The target is a bacterial antibiotic biosynthesis monooxygenase.

Target sequence: MNTLSSPGEPFVVEYIRYRIPPERAEDFVAAYRAAAVPLRESAHCLGYELTRCVEEADRWILRIHWTSVADHLEKFRRSTHFRDFFSHIAPFVDQIDEMQHYDVALAG

Starting antibody Fv, with VH and VL each numbered sequentially: VH: QVQLQESGPGLVKPSETLSLTCTVSGFGRIPADWHWVRQAPGKGLEWLGVIDSIGSTYYNTPFTSRLTISVDTSKNQFSLKLSSVTAADTAVYYCARSTFYVIIHWGQGTLVTVSS VL: EIVLTQSPDFQSVTPKEKVTITCRASQSLGKFFHWYQQKPDQSPKLLIKHVNKLESGIPSRFSGSGSGTDFTLTINSLEAEDAATYYCQQSLGSLWTFGQGTKLEIK

All structures and outcomes here are computed predictions, with no measured affinities behind them.

Is the VH p.Arg29Leu variant worth pursuing for binding?

Prediction: No, it is expected to bind worse than the starting design, which remains the incumbent. In CDR-H1, Arg29 lies against target Glu98 and forms a salt bridge with it, while its backbone hydrogen-bonds to that of target Met99. The variant yields no reliable pose, but leucine has no charge, so losing the salt bridge is a likely cost.

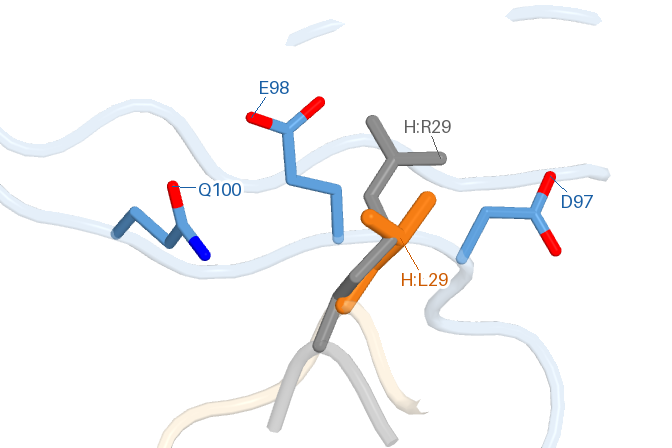
VH p.Arg29Leu is shown with the old side chain in gray, the new one in orange, and target Asp97, Glu98 and Gln100 in blue. Here and below, any dashes link polar atoms that lie close in one sampled model; the discussion ignores those that don't recur across predictions.

May I ask whether VL p.Phe32Trp is bad news for binding?

Prediction: Yes, it is bad news, as modelled binding falls. Phe32 in CDR-L1 nestles against Phe82, Arg83 and Phe86 on a target helix. Tryptophan is also aromatic, but its larger ring may not fit there. Without a trustworthy structure of the variant, this remains an inference.

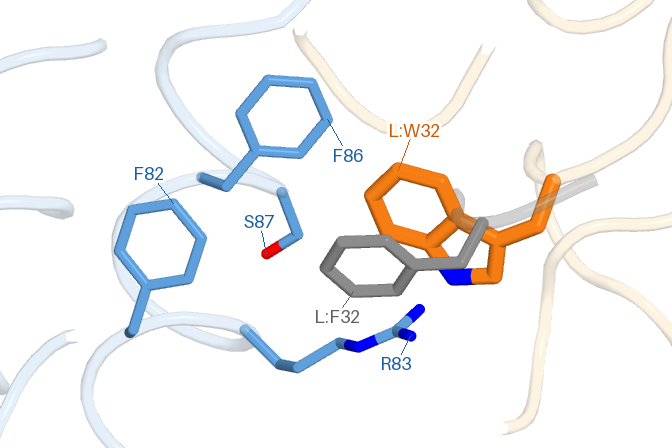
VL p.Phe32Trp is shown beside target Phe82, Arg83, Phe86 and Ser87.

What is the call on VH p.Ser53Arg: keep, cut, or indifferent?

Prediction: Cut; computed binding worsens. Ser53 in CDR-H2 only grazes target Leu73, and where the arginine would settle is uncertain. A long, charged side chain may be hard to accommodate beside that hydrophobic residue.

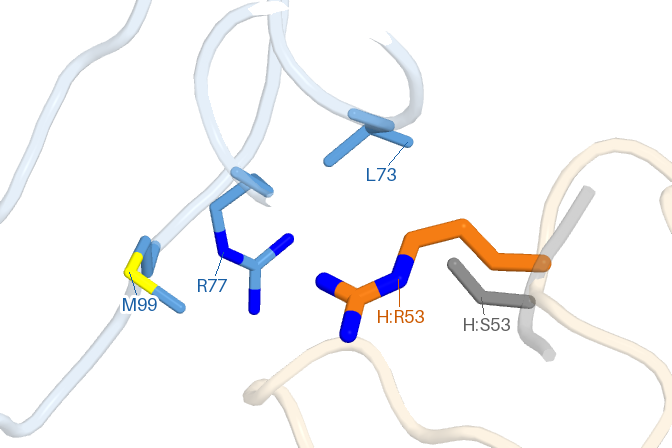
VH p.Ser53Arg appears with target Leu73, Arg77 and Met99.

Should I prioritize VH p.Ile30Trp when choosing which binders to make?

Prediction: No, deprioritize it; predicted binding falls. Ile30 in CDR-H1 rests against target Ile96, Glu98 and Met99, in and just before a strand. The variant cannot be placed with confidence, but tryptophan is plausibly too bulky for the space.

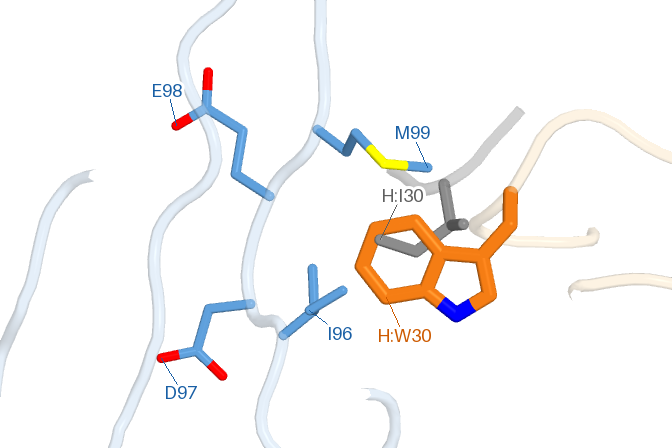
VH p.Ile30Trp is drawn with target Ile96, Asp97, Glu98 and Met99.

Is the VH p.Ile54Val variant worth pursuing for binding?

Prediction: No, it is predicted to bind worse. Ile54 in CDR-H2 leans on Leu73 and Glu74 in a target helix. Valine is one carbon smaller and may reach this surface less well, though there is no dependable pose to confirm that.

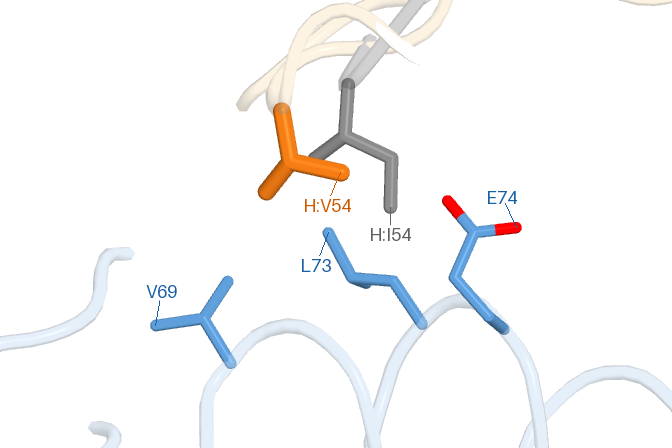
VH p.Ile54Val is shown near target Val69, Leu73 and Glu74.

Would you tell me whether VH p.Tyr101Met is bad news for binding?

Prediction: No, it is good news: modelled binding improves, and this variant becomes the incumbent. Tyr101 in CDR-H3 hydrogen-bonds to target Arg77 and lies against both Arg77 and Phe82. Methionine retains only the contact with Phe82. Its flexible, nonpolar chain may fit the aromatic ring more comfortably, but the contacts alone do not explain the gain.

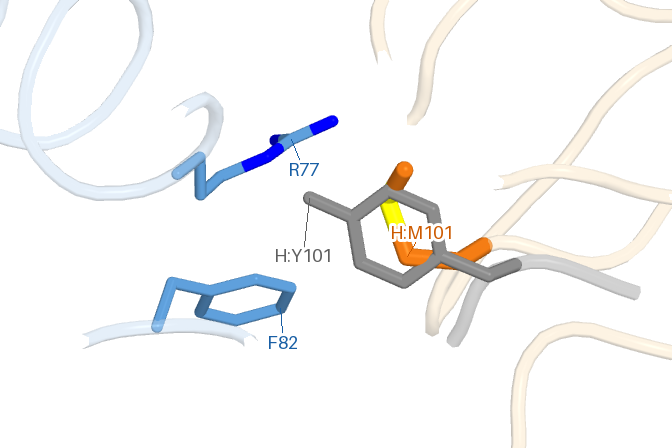
VH p.Tyr101Met appears beside target Arg77 and Phe82.

What is the call on VH p.Phe100Pro: keep, cut, or indifferent?

Prediction: Cut; predicted binding is far worse than the incumbent's. Phe100 in CDR-H3 sits in a hydrophobic patch formed by target Phe86, Val93, Ile96 and Met99. No convincing pose emerges for the variant. Proline probably leaves much of the patch uncovered, and its constrained backbone may also reshape the loop.

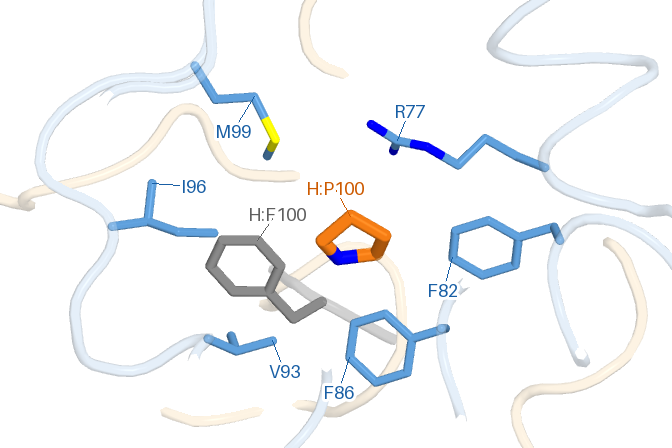
VH p.Phe100Pro is drawn among target Arg77, Phe82, Phe86, Val93, Ile96 and Met99.

Should I prioritize VL p.Leu92Gln when choosing which binders to make?

Prediction: No, deprioritize it; computed binding falls. Leu92 in CDR-L3 rests on target Arg83. Glutamine keeps that contact and adds a hydrogen bond to the same residue involving the backbone, but VH Met101 loses its contact with target Phe82. The new bond may not repay the lost nonpolar packing.

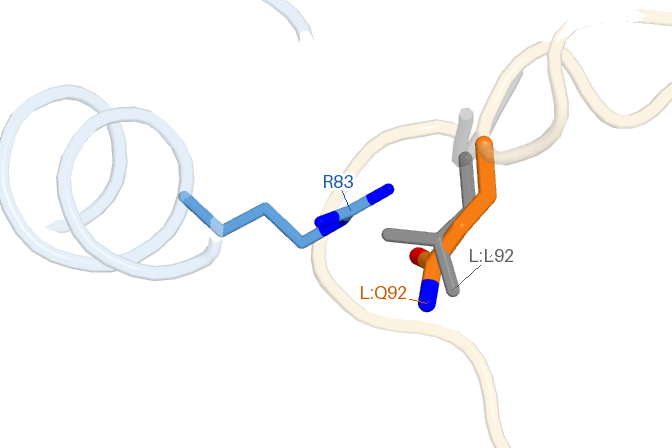
VL p.Leu92Gln is shown with target Arg83.

Is the VL p.Lys49Asn variant worth pursuing for binding?

Prediction: No, it is expected to bind far worse. Although Lys49 belongs to the VL framework, it forms a salt bridge with target Asp94. The variant's geometry is unresolved, but the shorter, neutral asparagine cannot supply that charge pair, which probably accounts for the drop.

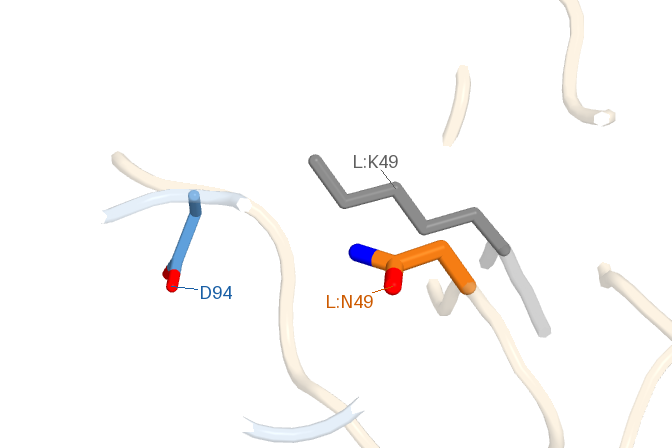
VL p.Lys49Asn appears with target Asp94.

May I ask whether VH p.Ser56Lys is bad news for binding?

Prediction: No, it is good news: predicted binding rises, and the change joins VH p.Tyr101Met in the incumbent. Ser56 in CDR-H2 hydrogen-bonds to target Glu74, whereas lysine lies against that residue. A longer side chain and a positive charge near the acid may both help, although the model shows no salt bridge between them.

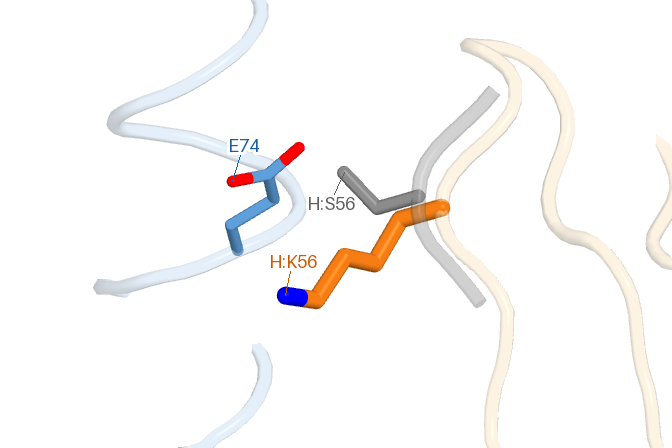
VH p.Ser56Lys is drawn beside target Glu74.

What is the call on VL p.Lys31Val: keep, cut, or indifferent?

Prediction: Keep; modelled binding improves greatly, and the incumbent now carries this change as well. Lys31 in CDR-L1 touches target Phe86, while valine meets both Phe86 and Ser87. A compact, nonpolar side chain probably suits this helical surface better, and it may avoid the cost of partly burying a charge.

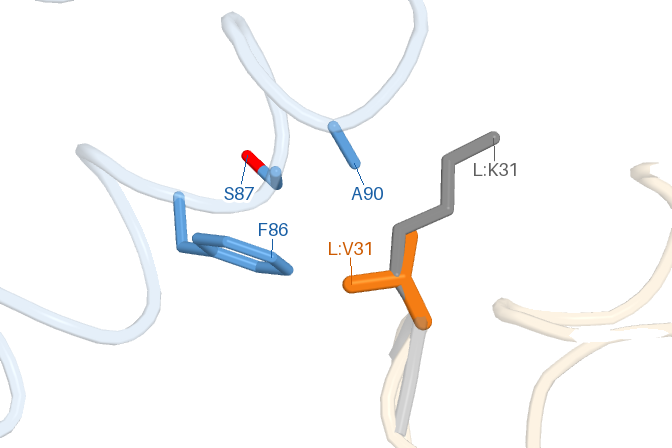
VL p.Lys31Val is shown with target Phe86, Ser87 and Ala90.

Should I prioritize VH p.Arg29Phe when choosing which binders to make?

Prediction: No, deprioritize it; expected binding falls. Phenylalanine preserves the packing against target Glu98 and the backbone hydrogen bond with target Met99, but loses the salt bridge. Elsewhere, VH Ile30 gains contact with target Glu98, and VL Lys53 hydrogen-bonds to the backbone of target Pro91. These additions do not appear to compensate. Since leucine also fares worse here, arginine's charge seems to be what matters.

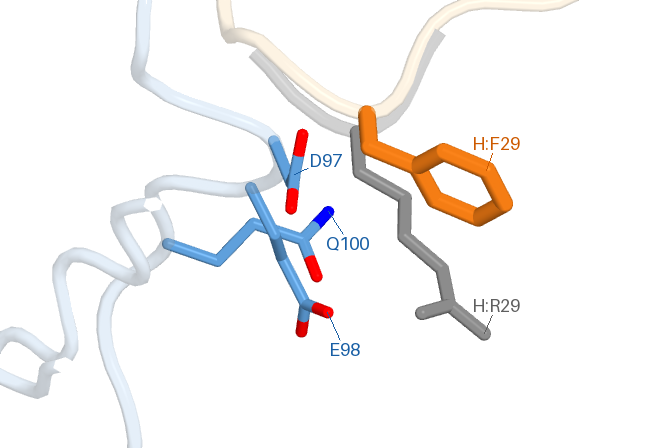
VH p.Arg29Phe appears with target Asp97, Glu98 and Gln100.

Is the VL p.Ser94Gln variant worth pursuing for binding?

Prediction: Not for binding, which is predicted to be about the same, so the incumbent keeps serine. Either side chain at this CDR-L3 position only brushes target Arg78, suggesting that neither contributes much to the interface.

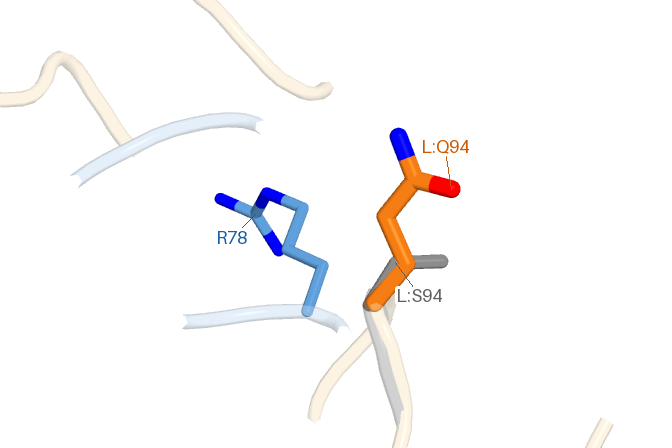
VL p.Ser94Gln is drawn near target Arg78.

Would you tell me whether VH p.Ile54Leu is bad news for binding?

Prediction: No, neither good nor bad; computed binding is about level, and the incumbent stands. In the incumbent, VH Ile54 contacts target Ala70, Leu73 and Glu74, while leucine shifts to Val69, Ala70 and Leu73. Taken with the poorer result for valine, this suggests that sufficient hydrophobic bulk matters more here than the exact branching.

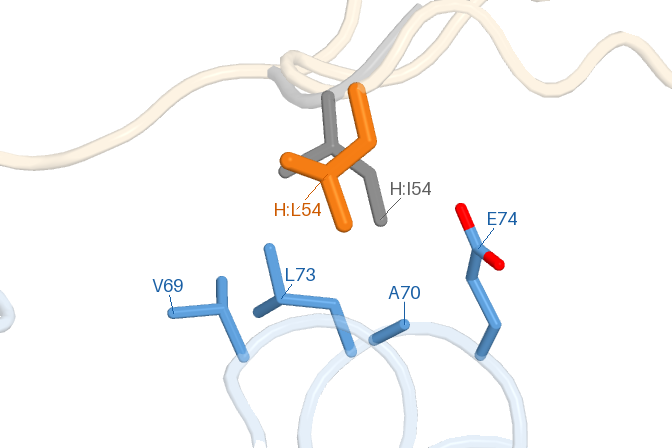
VH p.Ile54Leu is shown beside target Val69, Ala70, Leu73 and Glu74.

What is the call on VH p.Ile30Trp, this time in the current incumbent: keep, cut, or indifferent?

Prediction: Cut; predicted binding worsens sharply. Here VH Ile30 touches only target Ile96, whereas tryptophan spreads across Ile96, Asp97, Glu98 and Met99. VH Asp52 also gains a salt bridge with target Arg78, and VL Val31 reaches target Ala90. However, VH Arg29 loses its packing against target Glu98 and its backbone hydrogen bond with target Met99, and VH Pro31 loses contact with that methionine. The large ring seems to gain its contacts by pushing its neighbours away from the strand, which would also fit its earlier poor result.

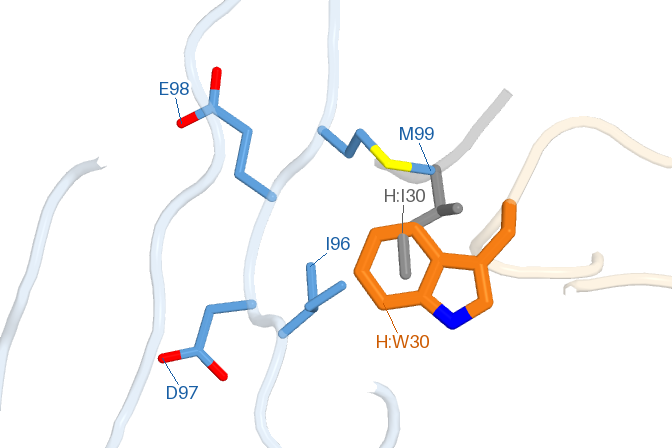
VH p.Ile30Trp appears beside target Ile96, Asp97, Glu98 and Met99.

The best design overall combines VH p.Tyr101Met, VH p.Ser56Lys and VL p.Lys31Val. It is predicted to bind far better than the starting design, and its interface is modelled with confidence.

Final sequence: VH: QVQLQESGPGLVKPSETLSLTCTVSGFGRIPADWHWVRQAPGKGLEWLGVIDSIGKTYYNTPFTSRLTISVDTSKNQFSLKLSSVTAADTAVYYCARSTFMVIIHWGQGTLVTVSS VL: EIVLTQSPDFQSVTPKEKVTITCRASQSLGVFFHWYQQKPDQSPKLLIKHVNKLESGIPSRFSGSGSGTDFTLTINSLEAEDAATYYCQQSLGSLWTFGQGTKLEIK

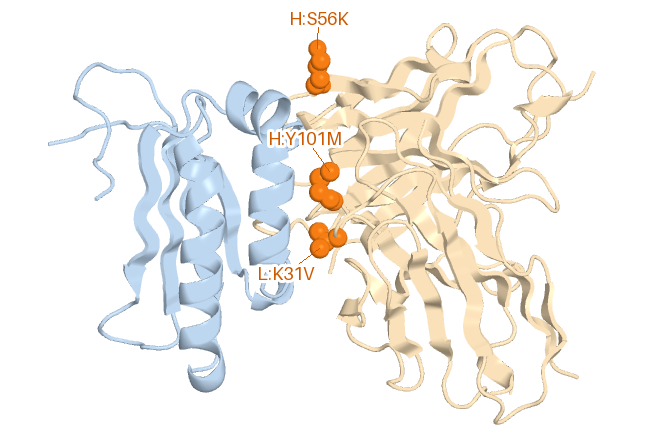
The whole final complex is shown with the target in pale blue, the binder in pale orange, and the side chains that differ from the start as orange spheres.

Against this target, the predictions favor well-fitted nonpolar side chains over the surface around target Phe82 and Phe86. These are phenylalanines at VH 100 and VL 32, valine in preference to lysine at VL 31, and methionine in preference to tyrosine at VH 101. Leucine is preferred to glutamine at VL 92, against target Arg83.

They also favor positive side chains facing the target's acids: VH Arg29 with Glu98, VL Lys49 with Asp94, and VH Lys56 beside Glu74, though only the first two form modelled salt bridges. Next to target Leu73, VH 54 is served about equally by isoleucine or leucine. Isoleucine at VH 30 appears to leave room for CDR-H1 to hydrogen-bond to the backbone of target Met99.

The predictions argue against neutral replacements at VH 29 or VL 49, proline at VH 100, the smaller valine at VH 54, and arginine at VH 53. They also disfavor tryptophan at VL 32 and VH 30, and at the latter its extra contacts come at the expense of those its neighbours already make.